# Fitting a nanobody to an acidic and hydrophobic surface on a DUF1507 protein

A surface that mixes carboxylates with leucines and aromatic rings poses two chemical problems at once. A binder must cover the nonpolar groups closely enough to exclude water, yet offer a partner to any charge it buries along the way. The largely helical site considered here, on a DUF1507 domain-containing protein from Lactobacillales, was such a surface.

Target sequence: MTIQNKDQARQILKQDAEKIYSLINSQKEHLCFAACPAFEEVVDTQLFGLSKQIDFAVQLGILGQEEGHLILSDLETSLNHMYSDYFTQKTTKPLREGGN

Starting nanobody sequence: EVQLLESGGGEVQPGGSLRLSCAASGFVFSRWHMSWYRQAPGKQREWVSVISKGGLTRYAESVKGRFTISRDNAKNTLYLQMSSLRAEDTAVYYCARRLIPSLNEHFGSWGQGTLVTVKP

The two are predicted to dock like this:
């Protein structure tokens, strides 16, 4: 495996993490965001799939174990901030202005 | 806002038992994996256990067979049943919520924790 192929694999996996973030972020405007089982299943499936792709890349030596950990940890941190912002926005909106 | 409040710590003799609780609010508890951590004096904080939203559990080798993690989604509460306690279990215990349960390390804010002291 060449150094170019390792860099490409790392880039692809980081892009997959970005796609998961973007997918979940695009659902923030939906009424059931973070509150319905269908959305929960989507999030679980995406995170599980990425974890397995990273596991595979680490086993093949294409990705270091620490690198795979960082990709997942960075994604988790970003998603935690997204959920925190969502709940803050929900709790700070005036009820009279159209919160309902 | 997310709040996690640990409780149930105290002093205990070696071989004794304690049950820790983590009361959660500000998020949909049942949708998150939950973890316990501990920090002994002068040591780095370490992962203890995780329970998935579906109830699957993992334990650090040092506590396997002695500690049991559980959750009650109706009460928004996470538990850690500790048995056969040893002096090396003396630490402040913390809980955390997780989206990715295979990650042991947690880089976020921490609560005050609850102190467990096992006196020899």
């Amino acid at each position: 495996m060449t150094i170019q192929n390792k860099d490409q694999a790392r880039q692809i996996l980081k892009q997959d993490a970005e796609k998961i973030y973007s997918l979940i972020n695009s659902q923030k405007e939906h009424l059931c965001f973070a509150a319905c089982p269908a959305f929960e299943e989507v999030v679980d499936t995406q995170l599980f799939g990425l974890s397995k792709q990273i596991d595979f890349a680490v086993q093949l030596g294409i990705l270091g174990q620490e690198e795979g950990h960082l990709i997942l940890s960075d994604l988790e941190t970003s998603l935690n901030h997204m959920y925190s912002d969502y709940f803050t926005q929900k709790t700070t909106k005036p009820l009279r202005e159209g919160g309902n | 806002e997310v709040q996690l409040l640990e409780s149930g710590g105290g002093e205990v003799q070696p071989g004794g038992s304690l049950r820790l609780s983590c009361a959660a609010s500000g998020f949909v508890f049942s949708r998150w994996h939950m973890s316990w951590y501990r920090q002994a004096p002068g040591k780095q904080r370490e992962w203890v256990s995780v329970i998935s939203k579906g109830g699957l559990t993992r334990y650090a080798e040092s506590v396997k067979g002695r500690f049991t993690i559980s959750r009650d989604n109706a009460k928004n509460t996470l538990y850690l049943q500790m048995s056969s306690l040893r002096a090396e279990d003396t630490a402040v215990y913390y809980c955390a919520r997780r989206l990715i349960p295979s990650l042991n390390e947690h880089f976020g804010s921490w609560g005050q924790g609850t102190l467990v002291t096992v006196k020899p």

Residues are numbered sequentially along each chain, without an antibody numbering scheme, and CDR1 to CDR3 are the nanobody's binding loops. Each trial made one or more substitutions in the parent, the best design up to that point, and was compared with it. Every structure and every judgment of binding here came from computation, not from experiment.

## The CDR3 edge and the CDR1 contacts

Trial 1 made the substitution E105N in CDR3, where the glutamate had rested against target H69. It was predicted to be deleterious, and the variant could not be placed reliably on the target. Asparagine is shorter and uncharged, so it may have been a poorer partner for the histidine in this arrangement.

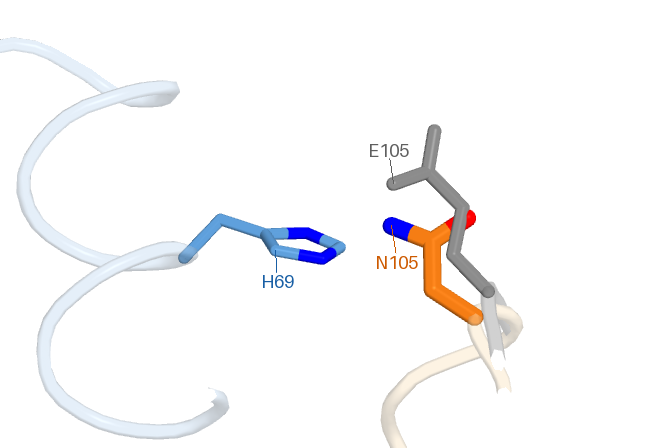
E105N overlaid on the parent's pose near target H69, with the old side chain gray, the new one orange and the target's residues blue. The close-ups each come from a single predicted structure, whose polar contacts are dashed; some don't hold up in repeat predictions, and the text doesn't count them.

Trial 2 combined R31K with E105P. In CDR1, R31 had formed a salt bridge with target E40 and hydrogen bonds to the backbone of target A34 and A35, while binder E105 had touched target H69. The pair was predicted to diminish binding. No dependable pose emerged, and the effect of the lysine could not be separated from that of the proline.

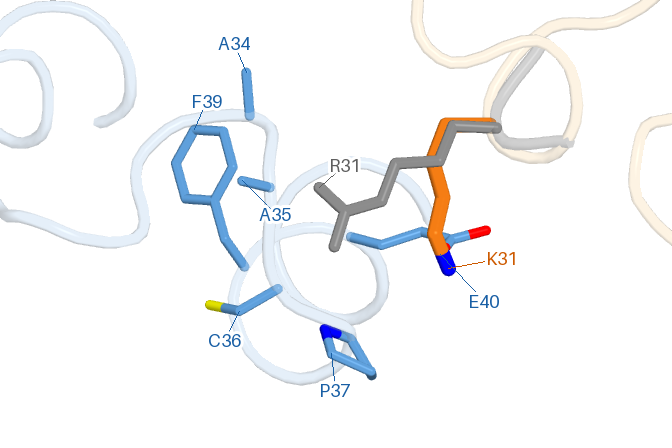
R31K overlaid on the parent's pose beside target A34, A35 and E40.

Trial 3 tested R31K alone, keeping a positive charge where the arginine had met target E40 and the neighboring loop. The substitution was predicted to be deleterious, and its contacts were uncertain. In this pose, arginine's broad guanidinium group may have reached both the carboxylate and the backbone in a way that lysine's single amino group could not.

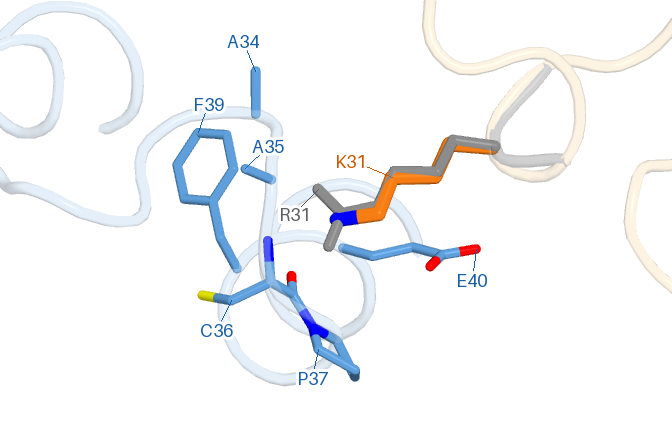
R31K superimposed near target A34, A35, C36, P37, F39 and E40.

## CDR3 against the target's leucines

Trial 4 paired I100L with F107Y. Binder I100 had packed against target L47 and L72, with its backbone hydrogen-bonded to target E76, whereas binder F107 had only grazed target S73. Together the substitutions were predicted to diminish binding, and no clear binding geometry resulted. Moving the branch of the aliphatic side chain may have spoiled its fit, although the added tyrosine hydroxyl could also have been responsible.

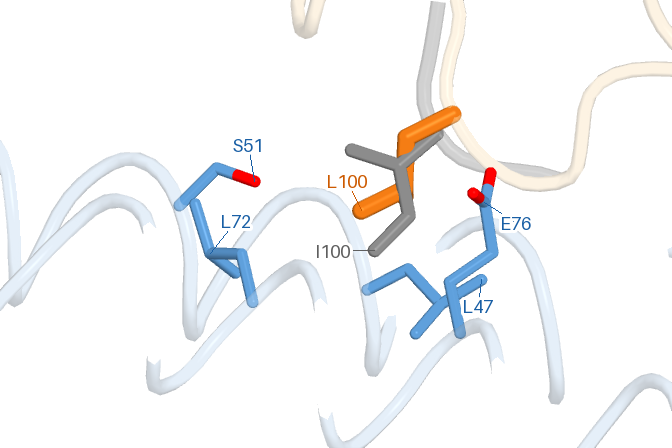
I100L overlaid on the parent's pose among target L47, S51, L72 and E76.

In trial 5, L103P replaced a binder leucine that had lain against target H69, L72 and S73. This was predicted to be deleterious, with no trustworthy model of the complex. Proline restricts backbone rotation and lacks an amide hydrogen, so it may have held CDR3 in an unsuitable shape.

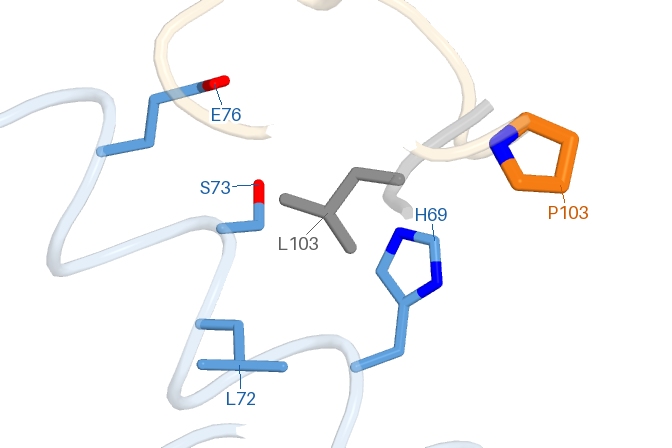
L103P superimposed beside target H69, L72, S73 and E76.

## CDR1 between target E40 and Y83

Trial 6 introduced R31Y, putting an aromatic ring where the arginine had engaged target E40 and the backbone of target A34 and A35. Tyrosine was predicted to diminish binding. Its placement was unresolved, but it can only hydrogen-bond where arginine had also formed a salt bridge, making the lost charge a plausible cause.

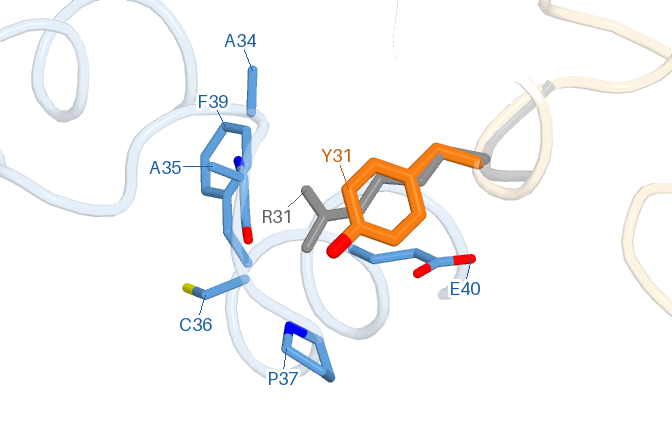
R31Y overlaid on the parent's pose near target A34, A35 and E40.

Trial 7 made R31F and W32F, changing both the binder's partner for target E40 and the tryptophan that had leaned on target N80 and Y83. The combination was predicted to be deleterious and gave no credible pose. It removed a charge and hydrogen-bond donors and shrank an aromatic surface, any of which might have mattered.

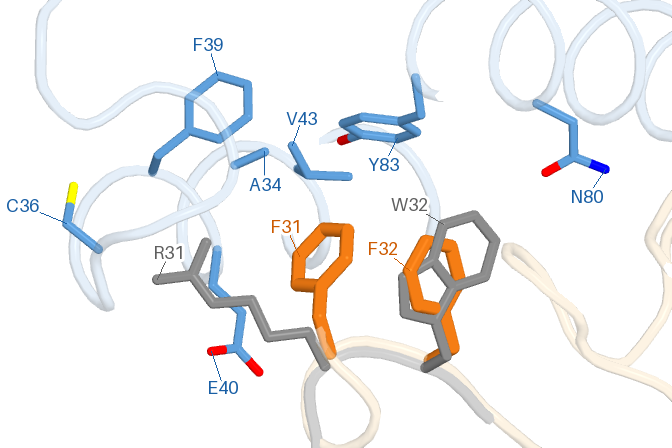
R31F and W32F superimposed near target A34, E40, V43, N80 and Y83.

## CDR3 along the helical face

Trial 8 introduced histidines through I100H and F107H. The isoleucine had sat against target L47 and L72, and the phenylalanine had brushed target S73. These substitutions were predicted to diminish binding, and the new contacts could not be assigned with confidence. A polar imidazole probably suited the leucine patch poorly, though neither histidine was tested alone.

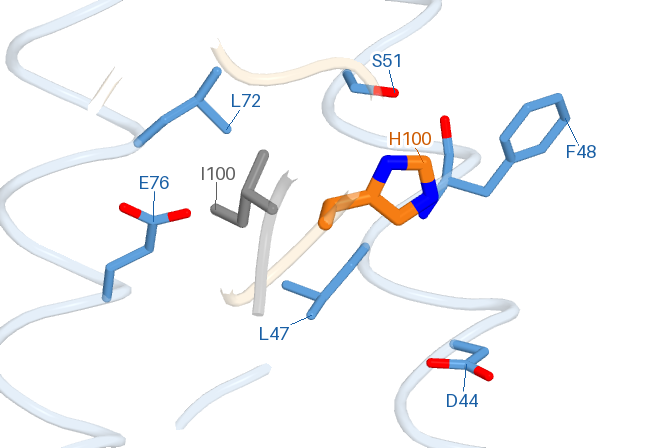
I100H among target D44, L47, F48, S51, L72 and E76.

Trial 9 made L103G, removing the side chain that had contacted target H69, L72 and S73. It was predicted to boost binding greatly, and the variant became the parent.

The glycine made no persistent contact, but the nanobody shifted on the target. Binder V28 gained packing against target Y83, and binder R31 against target Y83 and F87. In exchange, R31 stopped packing on target E40 while keeping their salt bridge, and target E76 lost its salt bridge to binder R98 and its hydrogen bond to the backbone of binder L99. Glycine's small size or flexibility, the latter denied to proline, probably allowed a better overall fit.

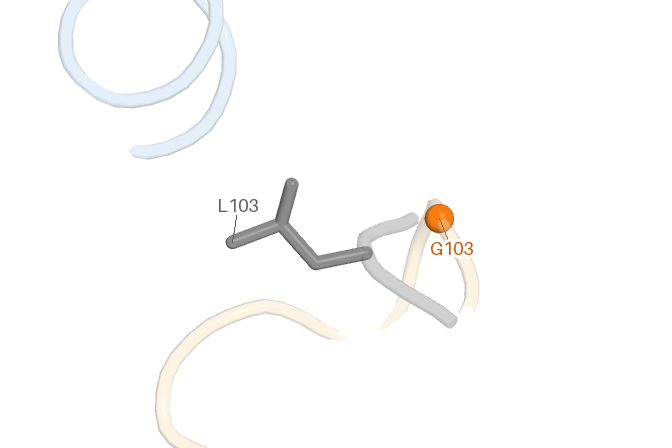
L103G with the earlier binder overlaid on the variant's pose and no target residue near enough to be drawn.

Trial 10 applied I100A to this parent, in which the isoleucine lay against target L47 and F48. The substitution was predicted to be strongly deleterious, leaving no reliable pose. Alanine's methyl group was probably too small to cover this hydrophobic patch.

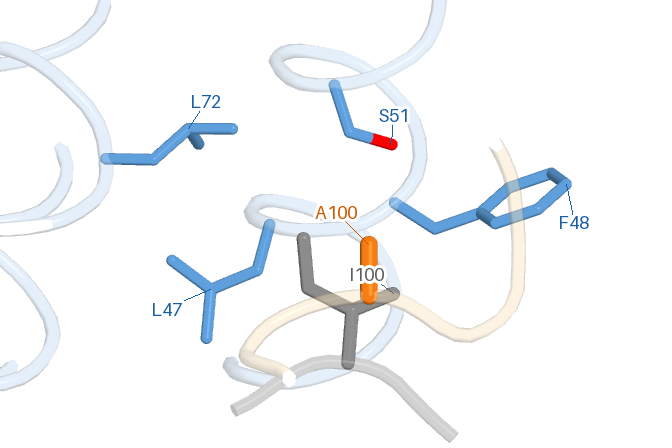
I100A beside target L47, F48, S51 and L72.

Trial 11 combined S102W and E105Y. Binder S102 had touched target F48, and binder E105 had sat near the like charge of target D55. The pair was predicted to be neutral and was not carried forward. The tryptophan still contacted target F48, while the tyrosine packed against target S51, D55 and L72 and hydrogen-bonded to D55 and the S51 backbone. Binder I100 also reached target L72. These contacts did not explain why the design failed to improve.

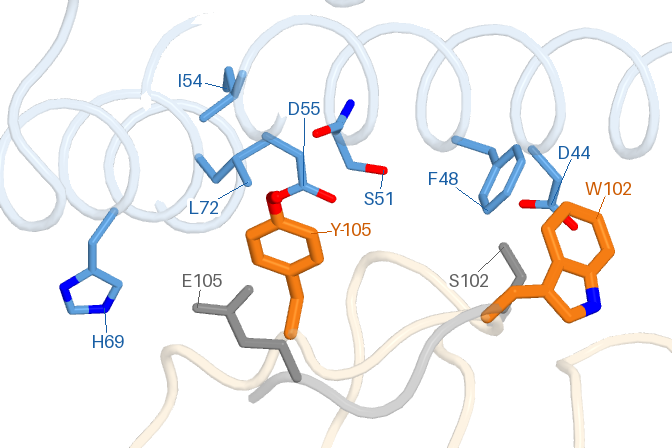
S102W and E105Y with target F48, S51, D55 and L72.

## The aromatic patch and the surroundings of target E76

Trial 12 made V28P in CDR1, where the valine had nestled against target Y83 and F87. A large loss of binding was predicted, and the variant's position on the target was uncertain. Proline is also nonpolar, so its constraint on the backbone may have been what disturbed the fit to these rings.

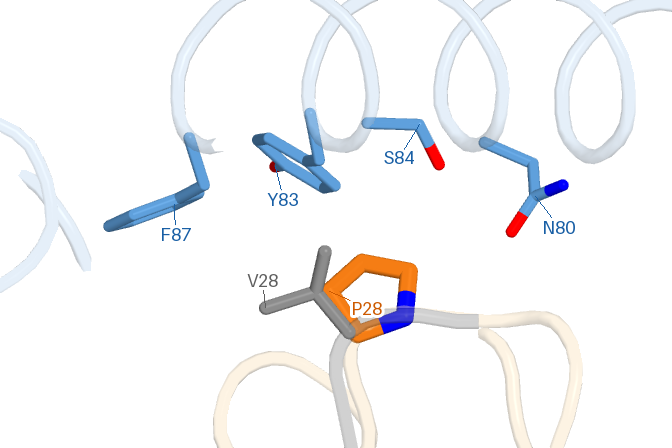
V28P overlaid on the parent's pose near target N80, Y83, S84 and F87.

Trial 13 exchanged two arginines through R31F and R97Y. Binder R31 had formed a salt bridge with target E40, hydrogen-bonded to target Y83 and the A34 backbone, and packed on target A34, Y83 and F87. Binder R97 had paired with target E76 and hydrogen-bonded to target N80. The substitutions were predicted to diminish binding sharply, with no dependable pose. Taking cationic partners from both glutamates was a likely cause, though the share of each was unknown.

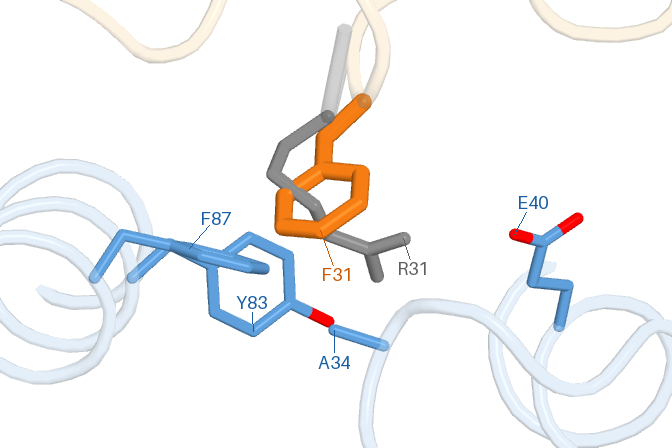
R31F among target A34, E40, Y83 and F87.

Trial 14 tested L99I at a CDR3 leucine that had packed against target L47 and E76. It was predicted to be strongly deleterious, and no convincing complex was obtained. The two side chains have the same size, but isoleucine branches nearer the backbone, suggesting that shape mattered here as well as hydrophobicity.

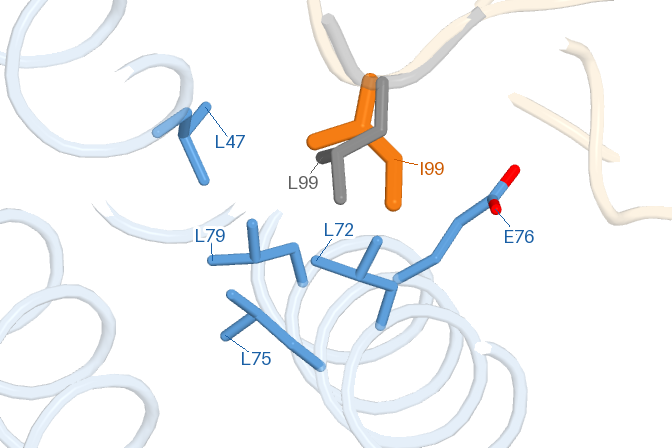
L99I superimposed near target L47, L72, L75, E76 and L79.

Trial 15 joined G26L with R31K. Binder G26 had made only glancing contact with target N80, while binder R31 had spanned target A34, E40, Y83 and F87. The pair was predicted to be beneficial, and both substitutions passed into the parent.

The leucine found no lasting contact. The lysine kept the salt bridge to target E40 and the packing on target Y83 and F87, and it hydrogen-bonded to the backbone of target F33. Meanwhile, target L72 gained contact with binder I100 and lost it with binder F107. Since R31K had been predicted to be deleterious in trial 3, the shifted pose may have suited lysine better, or G26L may have helped indirectly by reshaping CDR1. No variant separated these possibilities.

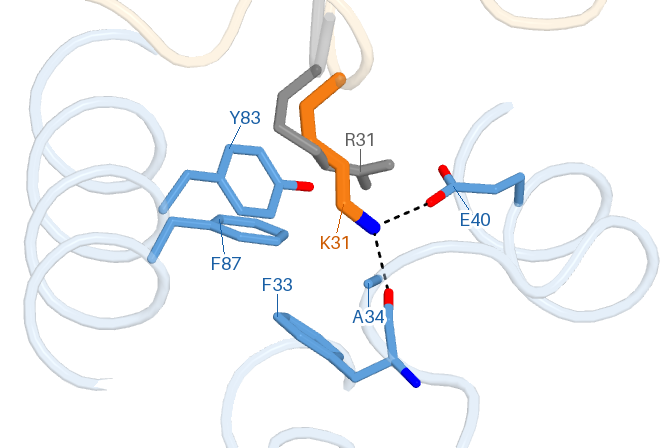
R31K beside target F33, A34, E40, Y83 and F87.

## CDR3 from target F48 to N80

Trial 16 made S102M, lengthening a binder serine that had only skimmed target F48. The change was predicted to be neutral, so the parent was retained. Both the methionine and binder I100 gained packing against target F48. As with the tryptophan in trial 11, a larger side chain here brought no evident advantage, suggesting a tolerant position.

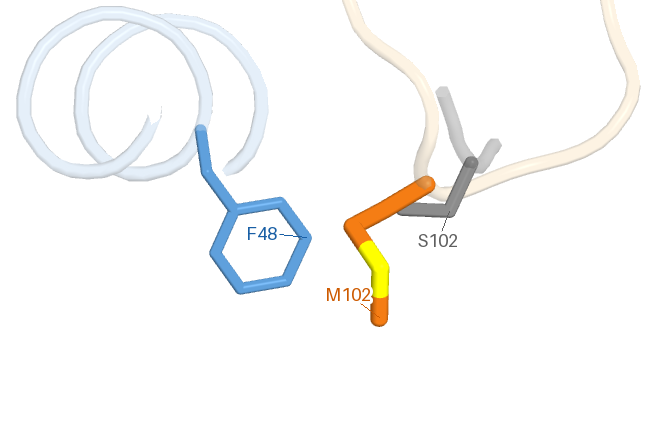
S102M next to target F48.

Trial 17 combined R97L and L99G. Binder R97 had supplied a salt bridge to target E76 and a hydrogen bond to target N80, and binder L99 had rested on target L47 and E76. The pair was predicted to diminish binding severely, and the variant could not be positioned with confidence. Loss of the charge pair, the leucine's packing or both could have accounted for this.

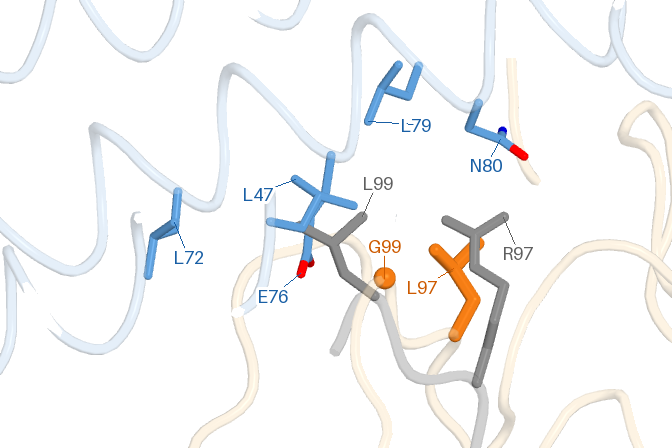
R97L and L99G with target L47, L72, E76, L79 and N80.

## The interface as a whole

The best design was the variant from trial 15, carrying G26L, R31K and L103G. It was predicted to bind far better than the starting nanobody, although confidence in its modelled interface was only moderate.

Final nanobody sequence: EVQLLESGGGEVQPGGSLRLSCAASLFVFSKWHMSWYRQAPGKQREWVSVISKGGLTRYAESVKGRFTISRDNAKNTLYLQMSSLRAEDTAVYYCARRLIPSGNEHFGSWGQGTLVTVKP

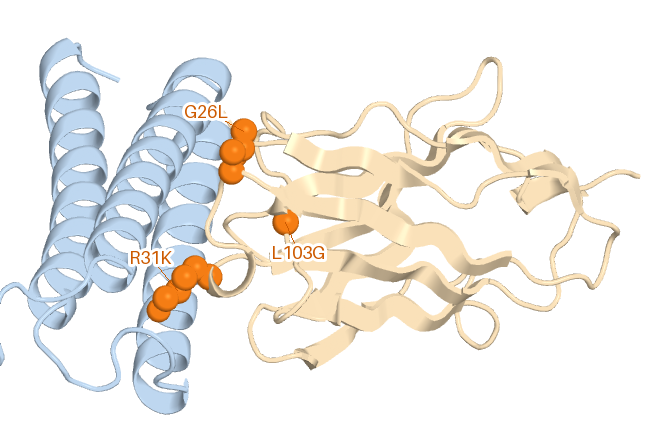
The whole final complex, with the target pale blue, the binder pale orange and the side chains that differ from the start as orange spheres.

The predictions favored a binder that met the target's carboxylates with cations and hydrogen-bond donors. Binder K31 paired with target E40, binder K53 with target E40 and D44, and binder R97 with target E76, while binder H33 hydrogen-bonded to target D44. The roles of H33 and K53 rested on modelled contacts alone, since neither was varied.

They also favored closely fitted nonpolar side chains: binder V28 against target Y83 and F87, binder W32 against target L79 and Y83, and binder L99 and I100 around target L47, with I100 reaching target L72. Glycine was preferred at binder position 103, apparently for the pose it allowed, whereas extra bulk at 102 and 105 offered no predicted gain.

In the binder, the predictions argued against an aromatic residue at 31, proline at 28 or 103, isoleucine at 99 and a very small side chain at 100. With less certainty, because the evidence came from paired substitutions, they also argued against giving up the positive charge at 97.